# Substitutions in a minibinder against a Bacillota ferredoxin domain

The target was a (2Fe-2S) ferredoxin domain-containing protein from Bacillota.

Target sequence: MVTVQICVGSSCYLRGAPRIIDKLQELVADHGLSNRLILKGSFCLEQCTKGGVTLFINDDLLTGVRYEDIPELFASKILPAVKDVSG

Starting minibinder sequence: GPSSKFSKEAVEEFREEYRDEFESFARRILKKYPKISKKKLEIVMNELITAIHVAKENGFGEDFEVDFDGLGLSDEAKEDFKKFFKEMIRKV

Predicted complex (target, then binder):
Amino acid sequence: MVTVQICVGSSCYLRGAPRIIDKLQELVADHGLSNRLILKGSFCLEQCTKGGVTLFINDDLLTGVRYEDIPELFASKILPAVKDVSG
Amino acid sequence: GPSSKFSKEAVEEFREEYRDEFESFARRILKKYPKISKKKLEIVMNELITAIHVAKENGFGEDFEVDFDGLGLSDEAKEDFKKFFKEMIRKV
């Protein structure tokens, strides 16, 4: 089970967190990963950095994430993490 | 989905739709936790309301977990916020 934690606070909301969530949910459904990936929310008051959203893939911190980054991030970070734990 | 459902105005409209629930919860928190200032509570309530709105608009159910550690709340207060969050997800 891979955990993706995303900031759902007011600042990240305005920076596009809900759109990132929509795209992640779409990719999860398209790849049949609903039983292998959990989306969780968090609050990162004052920890949000320039121009993007903060998220974790398991214990790996990613900052400055934009909606446009999600397809590549999913392929390069999320899919490999799912495969590593699917044994 | 269109970006208008994820606007500042959408969150404010959501806050007004459930104002009685949010105000009632805020009053309970001030009574139970007198060390939390009204200013601190306003900030935390804004974060909570936004998170509930996200849960509604992105289609999460009661099993959507949110980590409240980032809000500077005591362990007891975090549990009250988690309970209220789940109550609101069922309602919205």

All structures and binding outcomes described here were computed, not measured.

## 1. S7→Y/F64→D

The binder loop substitutions S7→Y/F64→D were predicted to weaken binding greatly. Y7 kept the backbone hydrogen bond to the target's Y13 and spread over its L14, G16 and P18, but the binder's F6 lost its hold on Y13 and P18. D64 made no steady contact, whereas phenylalanine had lain against the target's strand at K40 and G41. Either loss could have been responsible.

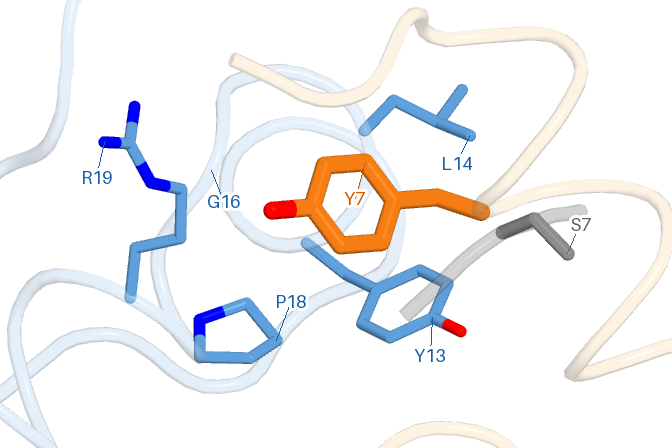
S7→Y near target Y13, L14, G16, P18 and R19, with the old side chain gray, the new one orange and the target's residues blue. In every panel, a dashed line is a polar contact in that particular model; the text counts only contacts that most of the models share.

## 2. V54→A

V54→A, in the binder's second helix, came out behind in the prediction. Alanine still touched the target's Y13, but the backbone hydrogen bond from the binder's F6 to that tyrosine disappeared. The smaller side chain probably supported the ring less well.

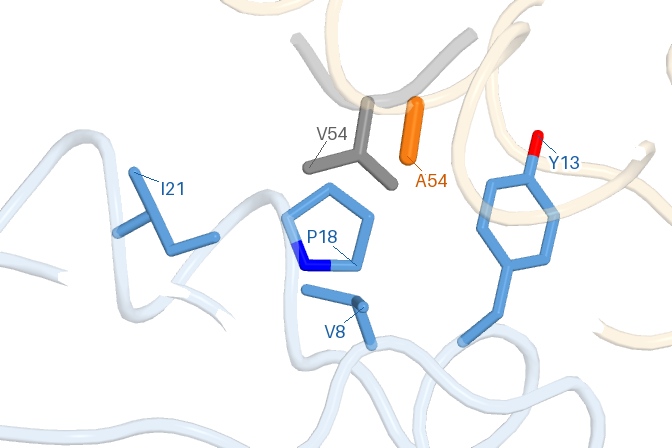
V54→A with target V8, Y13, P18 and I21.

## 3. N58→L/F64→Y

The N58→L/F64→Y variant was expected to be a much weaker binder. N58, in the second helix, had hydrogen-bonded to the target's P18 backbone, D22 and Q25; leucine, with no polar side-chain atoms, merely rested against I21 and D22. Y64 touched the target's K40 but not G41, and the salt bridge from the binder's E65 to K40 was lost. The two effects could not be separated.

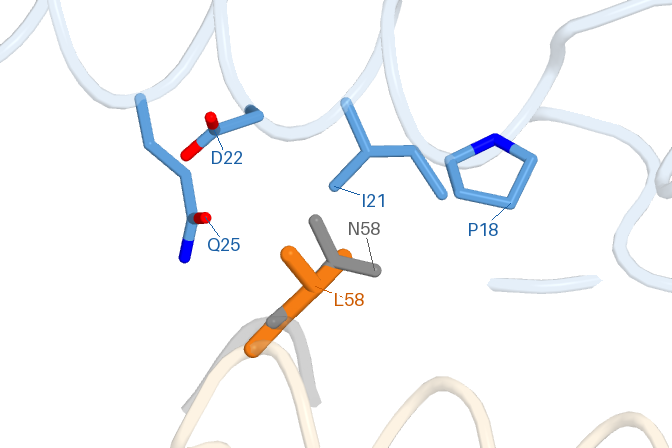
N58→L with target P18, I21, D22 and Q25.

## 4. F60→L/F64→L

Replacing both loop phenylalanines, F60→L/F64→L, was predicted to weaken binding. F60 had covered the target's I21, Q25 and L39, which leucine only grazed. L64 met the target's L39 and K40 but not G41, and the binder's E65 again lost its salt bridge. Hydrophobicity alone seemed insufficient to replace the broad, flat rings.

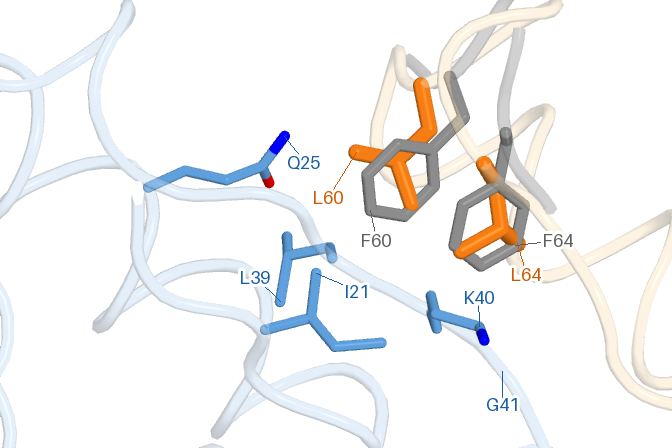
F60→L/F64→L with target I21, Q25, L39, K40 and G41.

## 5. S7→F/F60→V

S7→F/F60→V came out far behind in the prediction. F7 lay against the target's Y13 and L14 but gave up the backbone hydrogen bond to Y13, and the binder's F6 was dislodged from Y13 and P18, as in variant 1. V60 hardly reached the target's I21 and Q25. Crowding at position 7 and an underfilled site at 60 were both plausible causes.

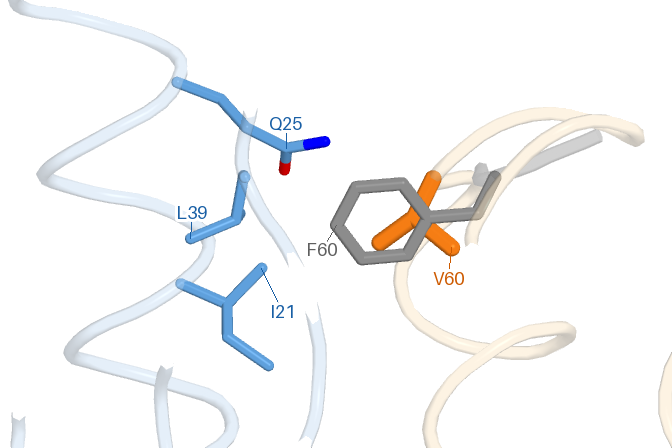
F60→V with target I21, Q25 and L39.

## 6. E65→P

The binder loop substitution E65→P left predicted binding about the same, and the parent sequence was retained. Proline gave up the salt bridge with the target's K40 but still touched that residue and kept the backbone hydrogen bond to G41. The charge pair therefore appeared dispensable, at least with proline in its place.

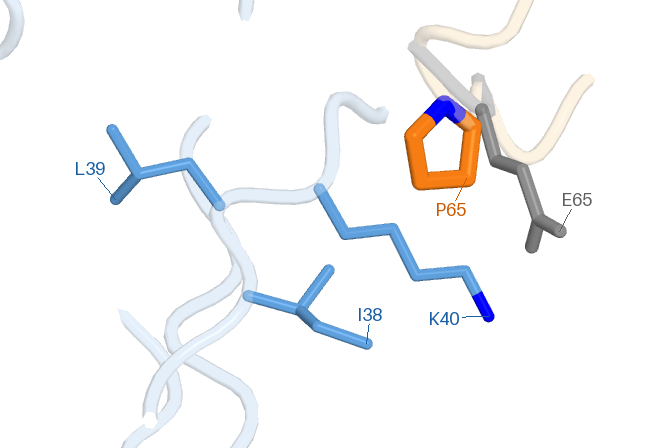
E65→P with target I38, L39 and K40.

## 7. F6→Y

F6→Y, in the binder's N-terminal loop, was predicted to strengthen binding and became the new parent sequence. Tyrosine preserved the phenylalanine's contacts with the target's Y13, P18 and D22, while adding contact with R19 and a hydrogen bond to D22. The gain probably came from a hydroxyl finding a polar partner without displacing the ring.

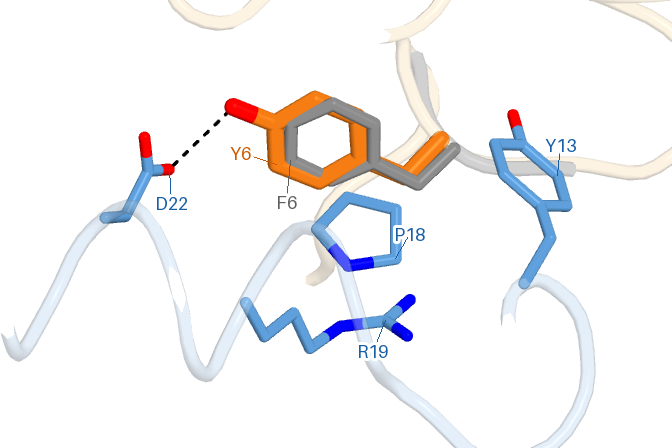
F6→Y with target Y13, P18, R19 and D22.

## 8. K5→F

With K5→F, the design was expected to be a weaker binder than its new parent sequence. The lysine had only brushed the target's Y13 and D22, and phenylalanine found no stable partner. The binder's Y6 lost its contact and hydrogen bond with D22, and its N46 lost a hydrogen bond to the target's S10, suggesting an indirect cost.

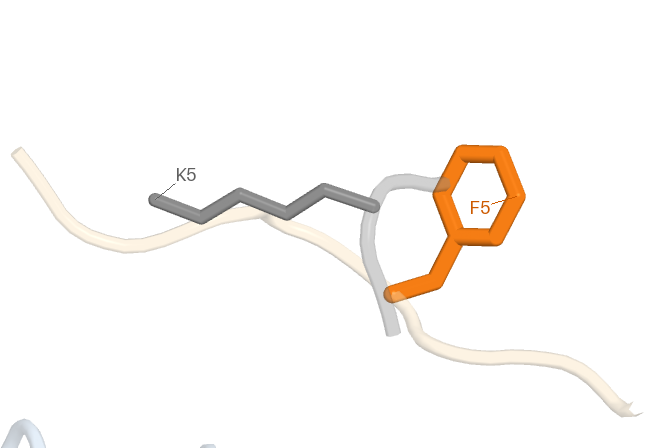
K5→F, with the old binder laid onto the new pose and no target residue close enough to be drawn.

## 9. S3→P/E65→A

S3→P/E65→A was predicted to weaken binding sharply. The binder's S3, near its N-terminus, had hydrogen-bonded to the target's R19, whereas proline made no lasting contact. A65 kept the backbone bond to the target's G41 but lost the K40 salt bridge. Variant 6 had tolerated that loss, which cast suspicion on position 3, although alanine need not behave like proline.

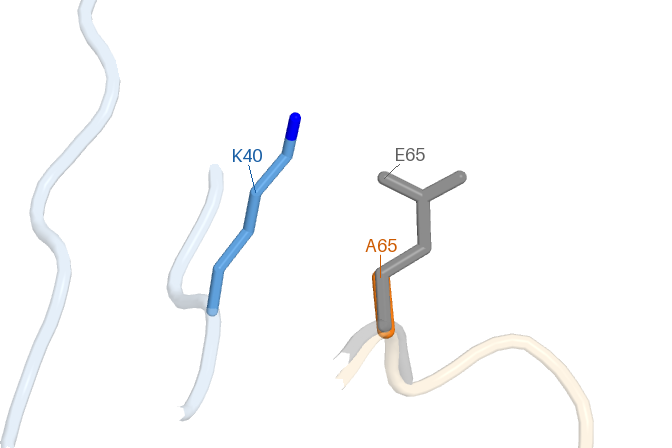
E65→A with target K40.

## 10. Y6→P/D67→N

Y6→P/D67→N came out ahead in the prediction, and both substitutions passed into the parent sequence. P6 gave up the tyrosine's hydrogen bonds and its reach toward the target's P18, R19 and D22, settling against Y13 and L14, with the binder's K8 also meeting L14. In the later loop, N67 kept the aspartate's backbone bond to the target's G41 and contact with S42, and added a hydrogen bond to Q5.

Proline may have stiffened its loop, and an amide, unlike a carboxylate, can donate as well as accept hydrogen bonds. Neither substitution was tested alone, so the credit belonged to the pair.

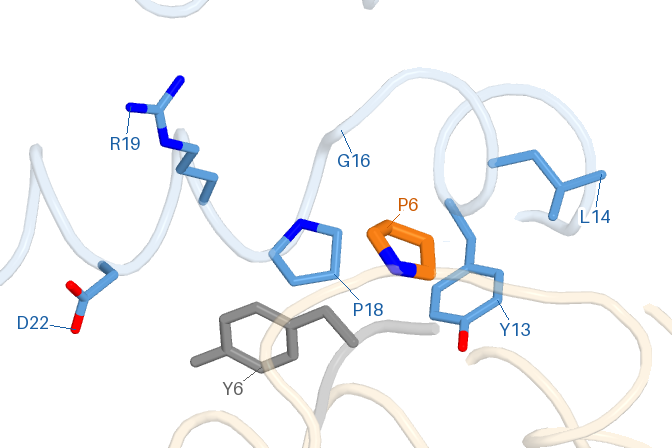
Y6→P with target Y13, L14, G16, P18, R19 and D22.

## 11. N58→D

N58→D was expected to make a far weaker binder. Aspartate still touched the target's P18 but lost the hydrogen bonds to its backbone and to Q25, along with the I21 contact. The binder's H53 also lost its bond to the target's Y13. Like leucine earlier, aspartate lacked a side-chain donor for a backbone carbonyl, a likely explanation, and it also put a negative charge near the target's D22.

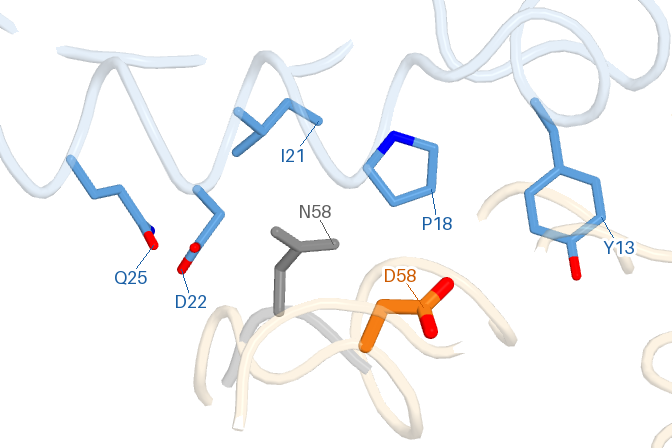
N58→D with target Y13, P18, I21, D22 and Q25.

## 12. N46→H

N46→H, in the binder's second helix, came out about level in the prediction and was not carried forward. Both side chains made only glancing contact with the target's S10, consistent with a peripheral position.

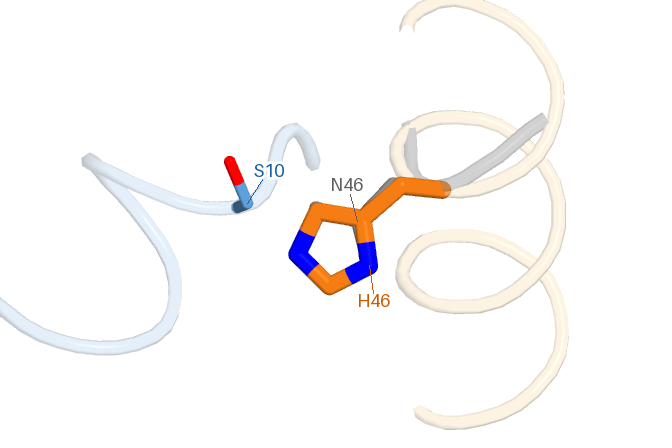
N46→H with target S10.

## 13. E47→D/E65→P

Predicted binding was much weaker with E47→D/E65→P. E47, in the second helix, had hydrogen-bonded to both the backbone and side chain of the target's S10 while lying against G9, F43 and L45. The shorter aspartate lost the side-chain bond and the L45 contact. P65 again lacked the K40 salt bridge, but since it had been neutral in an earlier parent sequence, the reduced reach at 47 was the likelier cause.

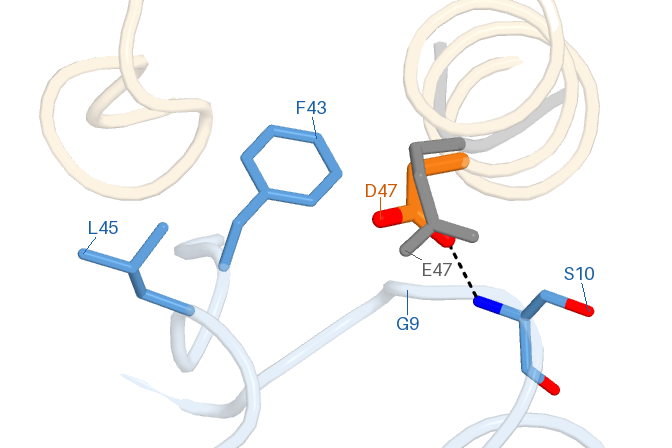
E47→D with target G9, S10, F43 and L45.

## 14. F64→H

F64→H on its own fell far behind in the prediction. In this parent sequence F64 spanned the target's L39, K40 and G41, and histidine held none of them steadily. Its smaller, more polar ring seemed poorly suited to this stretch of strand.

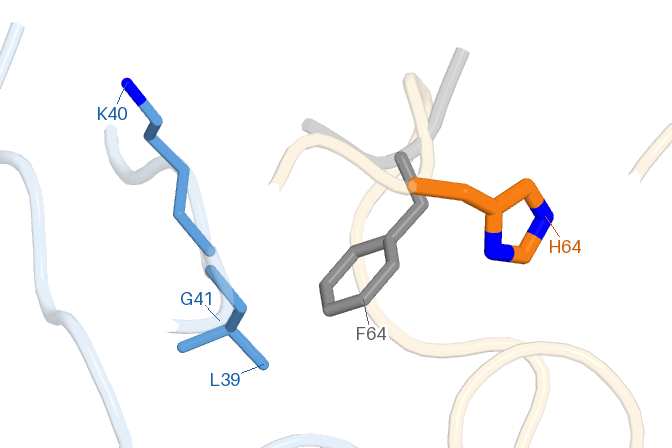
F64→H with target L39, K40 and G41.

## 15. F64→M

F64→M was also predicted to weaken binding substantially. Methionine retained only the contact with the target's L39, and the binder's E65 lost its salt bridge to K40. Every replacement tried at 64 had lost G41, suggesting that phenylalanine's particular shape let it lie along the strand.

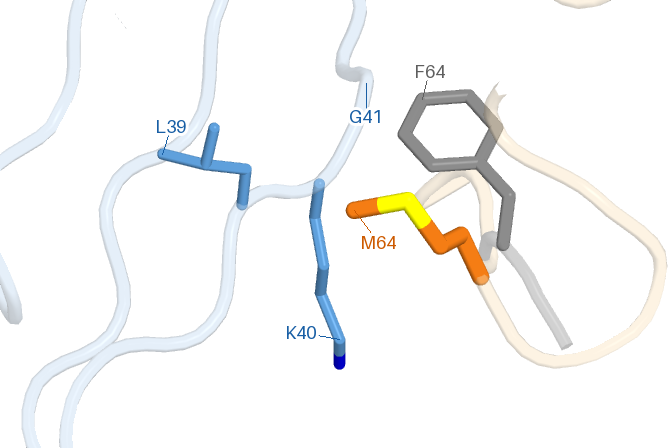
F64→M with target L39, K40 and G41.

## 16. F60→Y

The F60→Y variant was expected to be a much weaker binder. Tyrosine touched the target's I21 and Q25 just as phenylalanine had, and its hydroxyl gained no hydrogen bond to the target. The binder's V54 lost contact with the target's V8, and its N58 lost the backbone bond to Q25. These changes hinted at a shifted fit but did not fully explain so large an effect.

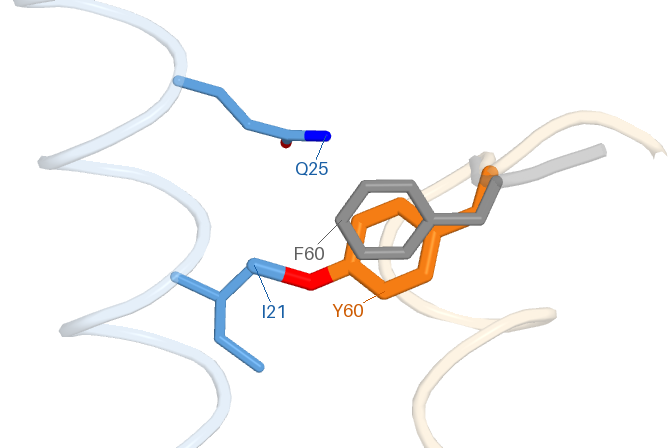
F60→Y with target I21 and Q25.

## 17. N67→K/F68→M

The adjacent loop substitutions N67→K/F68→M came out well behind in the prediction. K67 kept the backbone bond to the target's G41 and touched Q5 and S42, but no longer hydrogen-bonded to Q5. M68 still met the target's F43, though without a ring to set against it. Either change might have carried the cost.

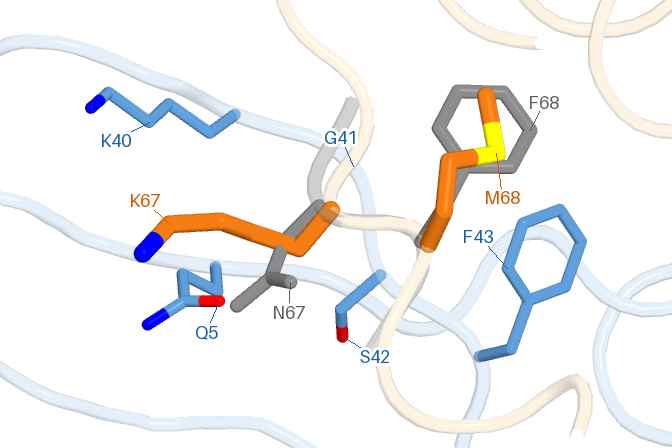
N67→K/F68→M with target Q5, K40, G41, S42 and F43.

## 18. E47→R/L71→R

E47→R/L71→R was predicted to weaken binding severely. The complex could not be modelled with confidence, so no new contacts could be assigned. In the parent sequence, the binder's E47 had anchored the target's S10, and both E47 and the loop residue L71 had touched its F43 and L45. Long, positively charged side chains plausibly suited neither role.

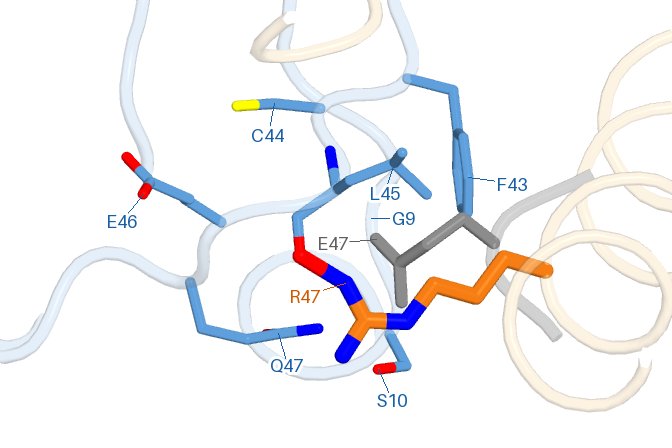
E47→R with target G9, S10, F43, C44, L45, E46 and Q47.

## The final design and what the target favored

The best design was variant 10, which differed from the start by F6→P/D67→N. It was expected to be a much stronger binder than the starting design, and its interface was predicted with confidence.

Final minibinder sequence: GPSSKPSKEAVEEFREEYRDEFESFARRILKKYPKISKKKLEIVMNELITAIHVAKENGFGEDFEVNFDGLGLSDEAKEDFKKFFKEMIRKV

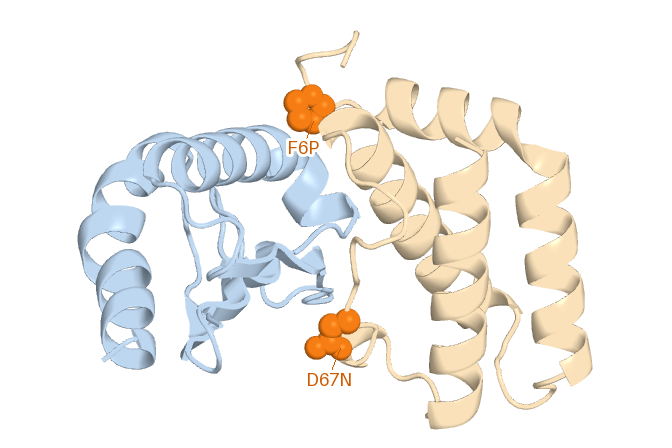
The whole final complex, with the target pale blue, the binder pale orange and the side chains that differ from the start as orange spheres.

The predictions favored a binder that surrounded the target's Y13 with P6, S7, V11, T50, H53 and V54, with valine preferred to alanine at 54. Along the second helix, they favored glutamate at 47, long enough to bond fully with the target's S10, and asparagine at 58, able to donate a hydrogen bond to the P18 backbone.

In the following loop, they favored phenylalanine at 60, against the target's I21 and Q25, and at 64, along L39 to G41. Binder positions 65 and 67 paired with the G41 backbone, with an amide at 67 also reaching Q5, while the nonpolar A51, V66, F68 and L71 enclosed the target's F43.

Positions 46 and 65 each tolerated a substitution, and position 6 did well with tyrosine or, alongside N67, proline. The predictions argued against replacing F60 or F64, even conservatively, against an acid at 58 and against phenylalanine at 5. On the less certain evidence of paired substitutions, they also disfavored aromatic bulk at 7, proline at 3, a shorter side chain at 47, lysine and methionine at 67 and 68, and arginines at 47 and 71.